Mutating a minibinder against a bacterial cupin

An asparagine near the C-terminus of the target, a bacterial cupin domain-containing protein, marked the site. It sat in a short helix, and several residues of the 65-residue starting binder converged on it. Every structure here was computed, and every verdict on binding is a prediction drawn from a modeled interface, with nothing measured.

Target: MSFVDAKAAFRFAADKLQKHNLFETAHMFCDVYCLEPGQAQKPHAHAGATKFYFVLEGRVRATLGSETRELGPGELAWSAPGESHGVENASNERAVLLVVMSPNPNSK

Starting binder: RASSENASPRSQRFARSYVRSMQKNWSDYEGLSIEERAEAFARKVGGYTQKEVDEGIDYYIDNYP

The starting binder was the first lead. Mutations always refer to the binder.

Design 1. In S4P/D58G/Y60F, the original Ser4 had grazed the target's Lys16, Asp58 had no stable partner, and Tyr60, in helix 3, had hydrogen-bonded to the target's Asn106. With these mutations, predicted binding appeared diminished. No reliable pose emerged. Phenylalanine lacks tyrosine's hydroxyl and glycine can loosen a helix, but neither could be singled out.

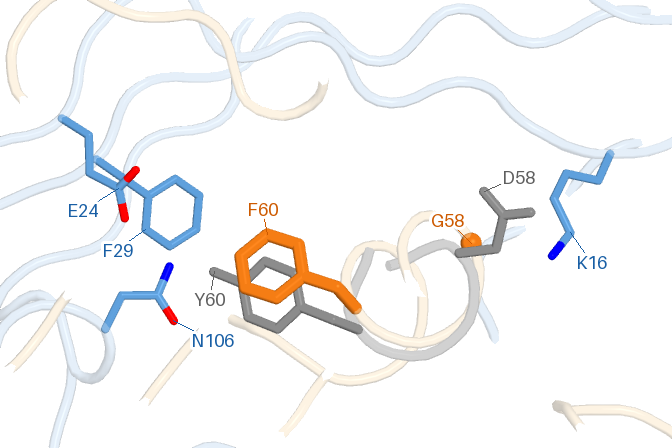
Y60F and D58G with target Lys16, Glu24, Phe29 and Asn106; in close-ups, old side chains are gray, new ones orange and target residues blue. Only one of the repeated predictions is pictured each time, with dashes for its possible hydrogen bonds; the text counts only contacts that most of the models share.

Design 2. M22R/I34A/Y64R replaced Met22 in helix 1, which lay against the target's Asn106; Ile34 in helix 2, which rested on its Asn21; and Tyr64, which brushed its His46. Next to the current lead, the variant was predicted to bind worse. Its placement was uncertain, though lost packing at position 22 or 34 may have contributed.

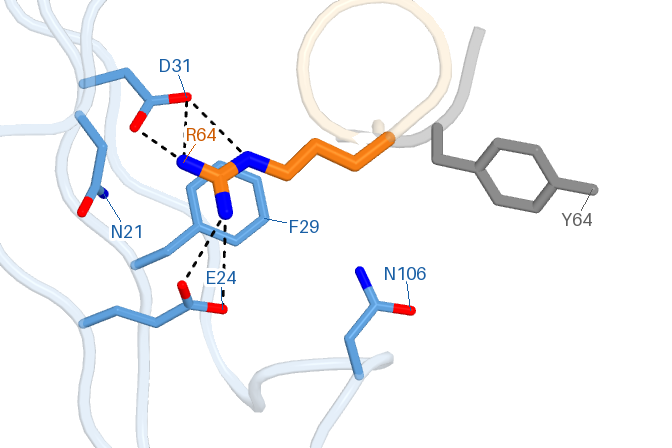
Y64R with target Asn21, Glu24, Phe29, Asp31 and Asn106.

Design 3. Q23F/W26K/I34R changed Ile34 again, along with Gln23, which hydrogen-bonded to the target's backbone at Pro105 and Asn106, and Trp26, a loop residue lying across its Glu24, Thr25, Ala26, Asn106 and Ser107. The affinity prediction was a steep decline from the current lead. The model could not settle on a complex. Losing both a polar amide and a broad aromatic ring was a plausible cause.

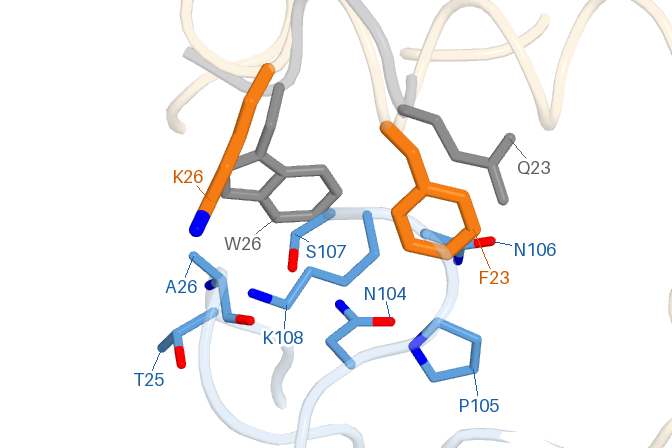
Q23F and W26K, laid onto the earlier pose, with target Thr25, Ala26 and Asn104 through Lys108.

Design 4. R37S removed a helix 2 arginine that formed a salt bridge with the target's Glu24. Relative to the current lead, it was expected to bind about the same. Ser37 found no lasting partner and the binder docked differently, so the bridge seemed dispensable, perhaps because another pose compensated. The lead stayed.

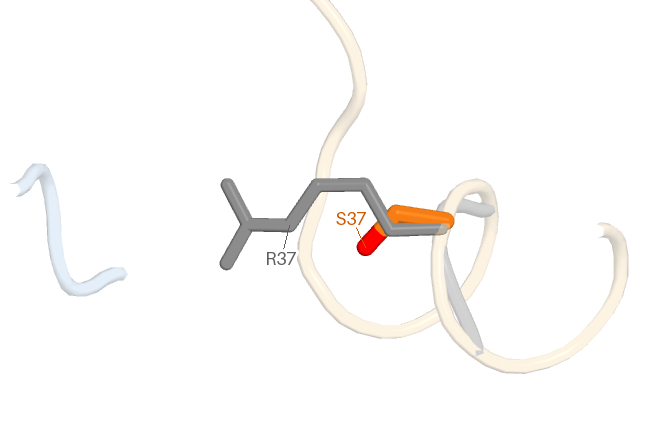
R37S, with the old binder laid onto the new pose and no target residue near enough to draw.

Design 5. M22Q alone swapped the methionine resting on the target's Asn106 for a polar residue of similar length. Predicted binding appeared greatly diminished. There was no trustworthy pose, which suggested that this version of the interface relied on the methionine's packing.

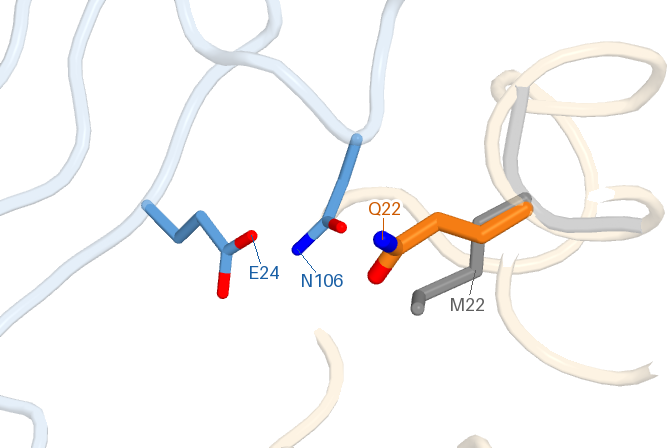
M22Q, laid onto the earlier pose, with target Glu24 and Asn106.

Design 6. Q23E/R37I/I61V altered Gln23 at the target's Pro105, Arg37 at its Glu24, and Ile61, which lay against its Lys19 and made a backbone hydrogen bond there. Beside the current lead, the variant bound worse in the prediction. No convincing complex formed. Glutamate cannot donate a side-chain hydrogen bond as glutamine can, one possible cost among the three changes.

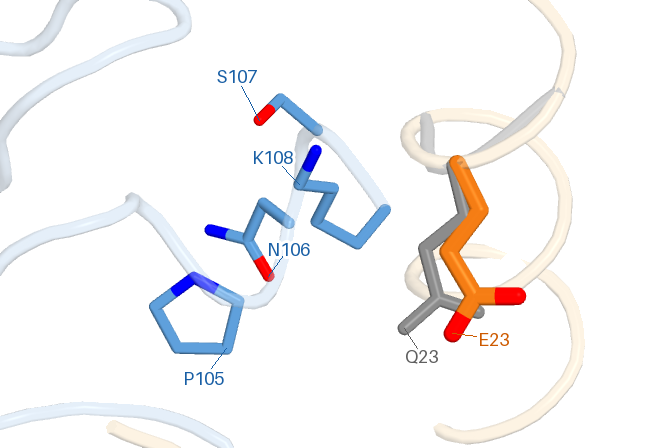
Q23E, laid onto the earlier pose, with target Pro105, Asn106, Ser107 and Lys108.

Design 7. S3T/S4A/P65V changed two serines that skimmed the target's Lys16, plus the terminal Pro65, which sat on its Phe29 and made a backbone hydrogen bond to its Lys51. Computed affinity declined from the current lead. The pose was unresolved. Since the serines touched so little, suspicion fell on position 65, without proof.

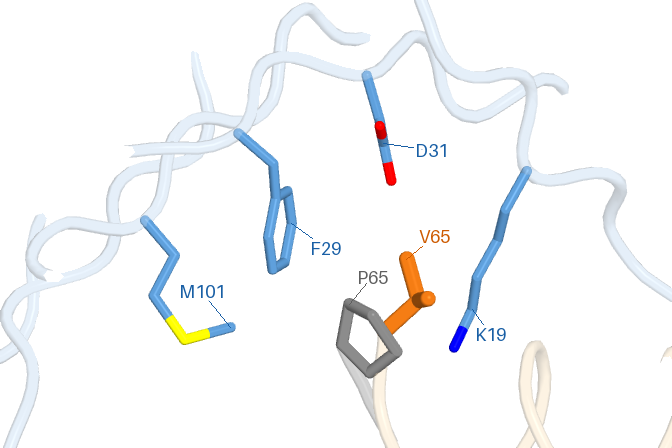
P65V with target Lys19, Phe29, Asp31 and Met101.

Design 8. S4Q/R37F/P65L again replaced Ser4 near the target's Lys16, Arg37 at its Glu24 and Pro65 on its Phe29. Relative to the current lead, it was predicted to bind far worse. It could not be placed reliably. Two hydrophobic side chains may have suited this charged surface poorly.

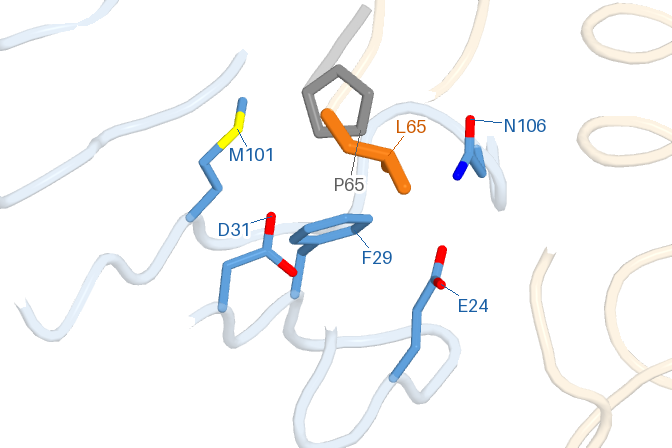
P65L, laid onto the earlier pose, with target Glu24, Phe29, Asp31, Met101 and Asn106.

Design 9. S17D put a negative charge at a helix 1 position with no regular target contact. Predicted binding appeared unaffected. Asp17 also stayed clear of the target, probably explaining the indifference, and it was not kept.

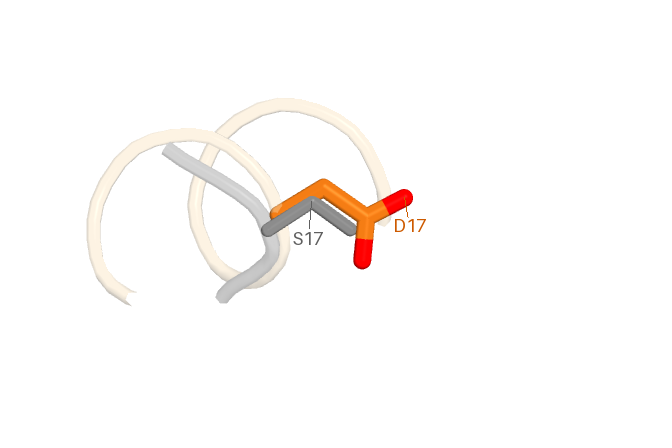
S17D, with no target residue near enough to draw.

Design 10. R1Y replaced the N-terminal arginine, which had no steady partner. The variant was modeled as binding about as well as the current lead. Tyr1 found no partner either, so its ring apparently added nothing, and the lead stood.

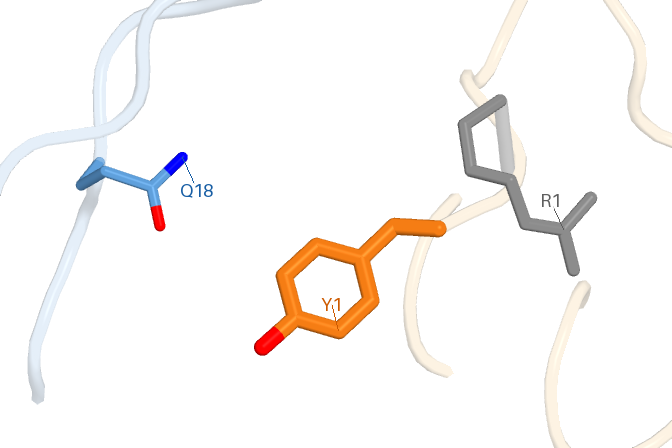
R1Y with target Gln18, the old binder laid onto the new pose.

Design 11. Y64R, now alone, replaced the helix 3 tyrosine that brushed the target's His46. Predicted affinity showed no real departure from the current lead. In a shifted pose, Arg64 formed salt bridges with the target's Glu24 and Asp31, lay on Phe29 and made a backbone hydrogen bond to Lys19. However, the binder's Met22 lost its packing on Asn106 and Gln23 its bond to Pro105. Gains and losses seemingly canceled, and the mutation was dropped.

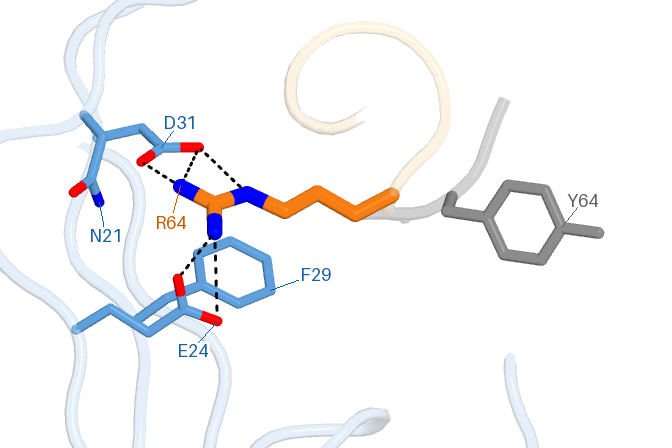
Y64R with target Asn21, Glu24, Phe29 and Asp31.

Design 12. P65H exchanged the terminal proline, with its contacts to the target's Phe29 and Lys51, for histidine. Relative to the current lead, it was predicted to bind far better. His65 kept the packing on Phe29, hydrogen-bonded to the target's Glu24 and Asp31, and made a backbone hydrogen bond to its Tyr33. The binder's Tyr64 gained a backbone bond to Asn106, while Gln23 lost one. Histidine probably suited this pocket because its ring can lie against an aromatic neighbor while donating hydrogen bonds to carboxylates. This became the current lead.

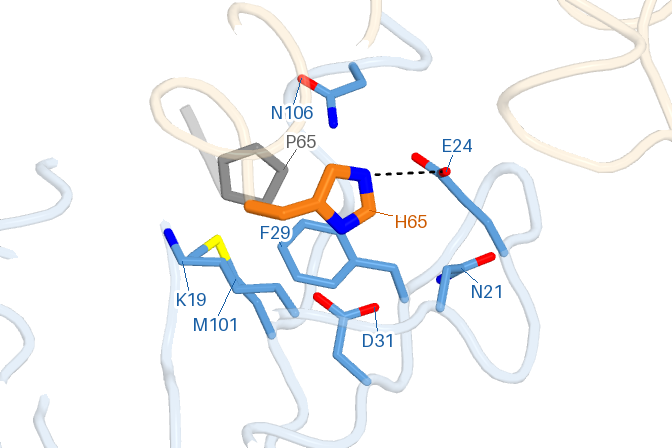
P65H with target Lys19, Asn21, Glu24, Phe29, Asp31, Met101 and Asn106.

Design 13. E5S removed a charge from the N-terminal loop, where Glu5 had no consistent contact. Predicted binding appeared unchanged. Ser5 was equally unengaged, as might be expected away from the interface, and was not retained.

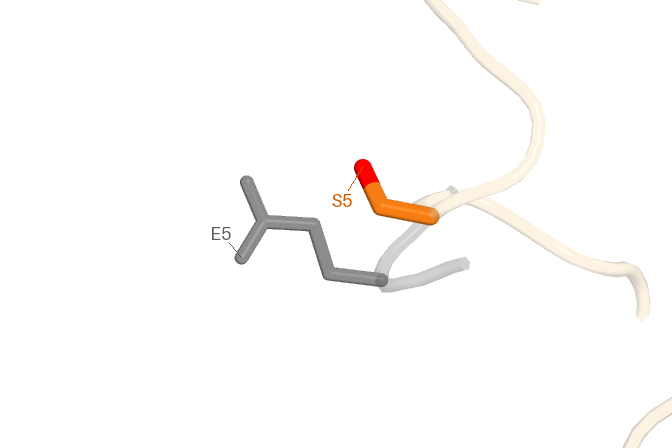
E5S, with no target residue near enough to draw.

Design 14. S4H/M22P/D58E changed Ser4, now free of the target; Met22, now only grazing its Asn106 and Ser107; and Asp58, now salt-bridged to its Lys16. Next to the current lead, the variant was predicted to bind much worse. The pose shifted, His4 merely skimmed the target's Ala13 and Asp15, and Pro22 and Glu58 had no stable partners. The binder's Gln23 also lost its hold on Pro105, Asn106 and Lys108. Proline may have distorted helix 1 beside it, though the lost salt bridge could also have mattered.

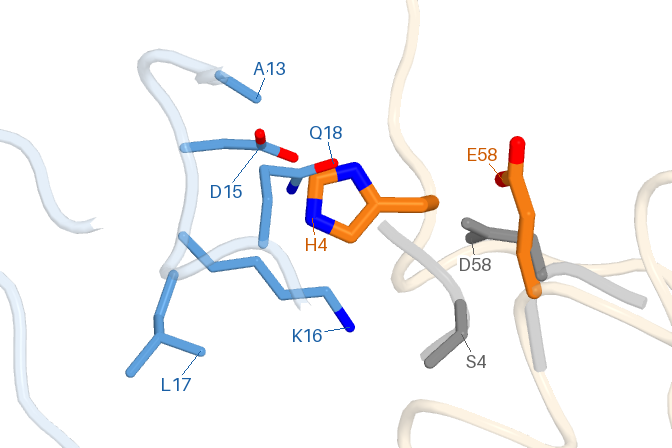
S4H and D58E with target Ala13, Asp15, Lys16, Leu17 and Gln18, the old binder laid onto the new pose.

Design 15. S3W/I34Y/H65D replaced Ser3, now against the target's Lys16, Ile34 on its Asn21, and His65 at its Glu24, Phe29 and Asp31. Computed affinity fell sharply from the current lead. No dependable pose remained. Repulsion between Asp65 and the target's carboxylates was a likely cause, although two bulky rings arrived with it.

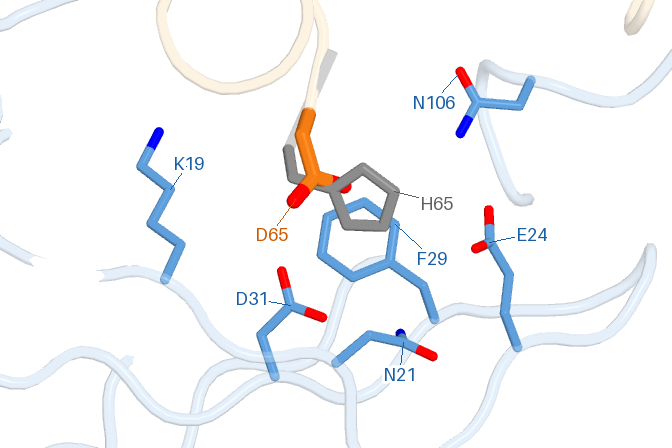
H65D with target Lys19, Asn21, Glu24, Phe29, Asp31 and Asn106.

Design 16. S17D/Q23R/H65R changed the unengaged Ser17, Gln23 along the target's Pro105 to Lys108, and His65 in the acidic pocket. Relative to the current lead, it was expected to bind about the same. Asp17 stayed free. Arg23 preserved the bond to the Pro105 backbone, while Arg65 salt-bridged Glu24 and Asp31 and still lay on Phe29. Both arginines apparently served as substitute hydrogen-bond donors, but the lead was unchanged.

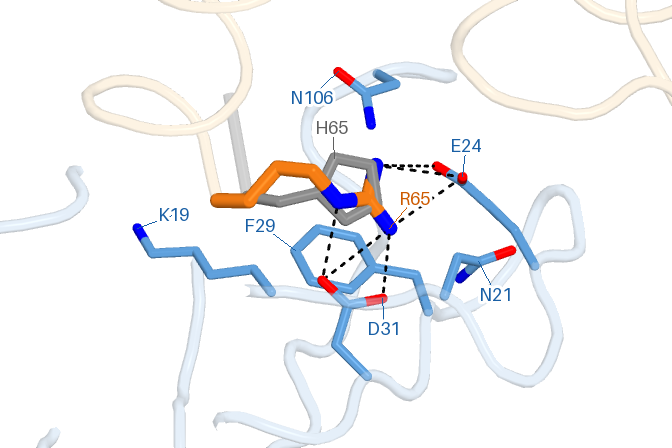
H65R with target Lys19, Asn21, Glu24, Phe29, Asp31 and Asn106.

Design 17. S33T added a methyl group to a loop serine with no persistent target contact. Predicted binding appeared unaffected. Thr33 likewise engaged nothing, the probable reason, and was left behind.

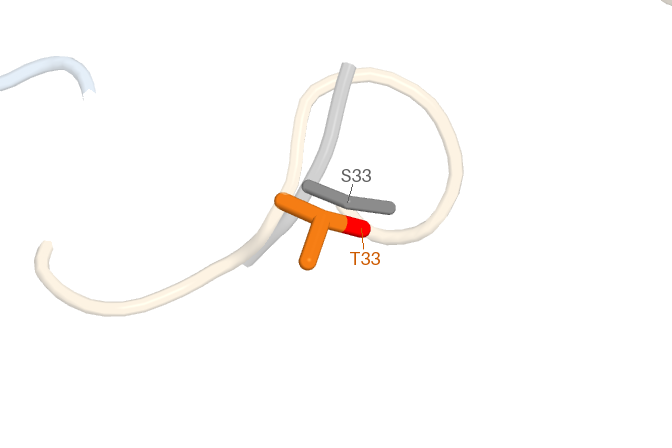
S33T, with no target residue near enough to draw.

Design 18. I34Q made the residue resting on the target's Asn21 polar. The variant was predicted to bind about as well as the current lead. Gln34 hydrogen-bonded to Asn21 and Glu24, while the binder's Arg37 traded its Glu24 salt bridge for a bond to that residue's backbone. The exchange looked roughly even, and Ile34 stayed.

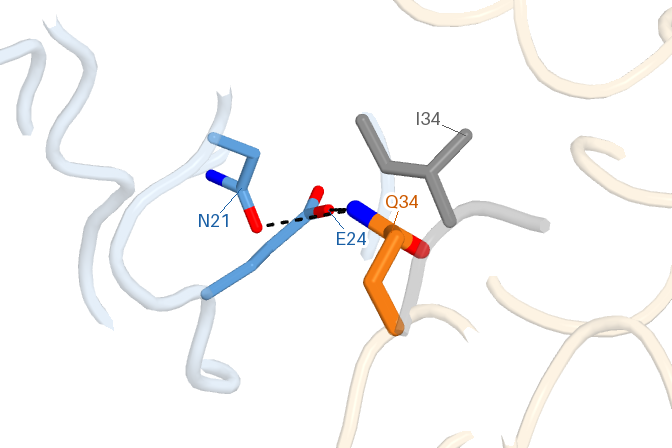
I34Q with target Asn21 and Glu24.

Design 19. R1N/Y18M/M22Q changed Arg1 and Tyr18, neither in steady contact, and Met22, which grazed the target's Asn106 and Ser107. Predicted affinity improved over the current lead. Asn1 and Met18 remained unengaged, whereas Gln22 hydrogen-bonded to the Asn106 backbone. That bond was the most visible explanation, though it was not isolated. M22Q had fared very poorly in design 5, but with His65 present the methionine had little packing left to lose. All three mutations were kept.

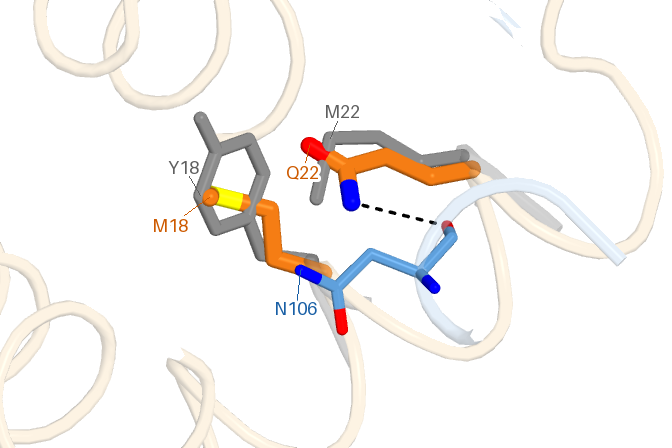
M22Q and Y18M with target Asn106.

The best design overall was therefore R1N/Y18M/M22Q/P65H, with a confidently modeled interface and predicted binding far better than at the start.

Final binder: NASSENASPRSQRFARSMVRSQQKNWSDYEGLSIEERAEAFARKVGGYTQKEVDEGIDYYIDNYH

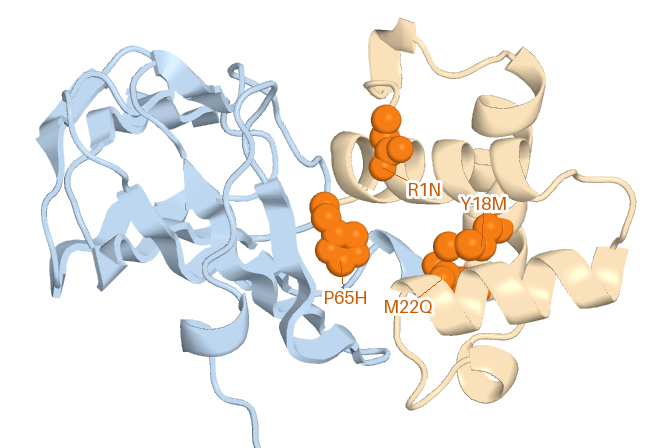
The final complex, with the target pale blue, the binder pale orange and side chains that differ from the start as orange spheres.

Above all, the predictions favored a hydrogen-bond donor at binder position 65 that could also pack, meeting the target's Glu24, Asp31 and Phe29. Histidine gave the clearest gain, and arginine appeared to substitute. The target's backbone from Pro105 to Lys108 favored donors too: glutamine or arginine at binder position 23 and, apparently only in the His65 background, glutamine at 22.

The final model also used the binder's Trp26 as a broad packing surface, Tyr60 to bond with Asn106, Ile61 against Lys19, and Asp58 and Asp62 opposite Lys16, although none was tested alone. Position 34 accepted isoleucine or glutamine, Arg37 seemed replaceable by serine, and positions 1, 5, 17 and 33 tolerated the changes tried. Judging from combined mutations, the predictions argued against acidic or aliphatic replacements at 65, phenylalanine or glutamate at 23, and proline at 22.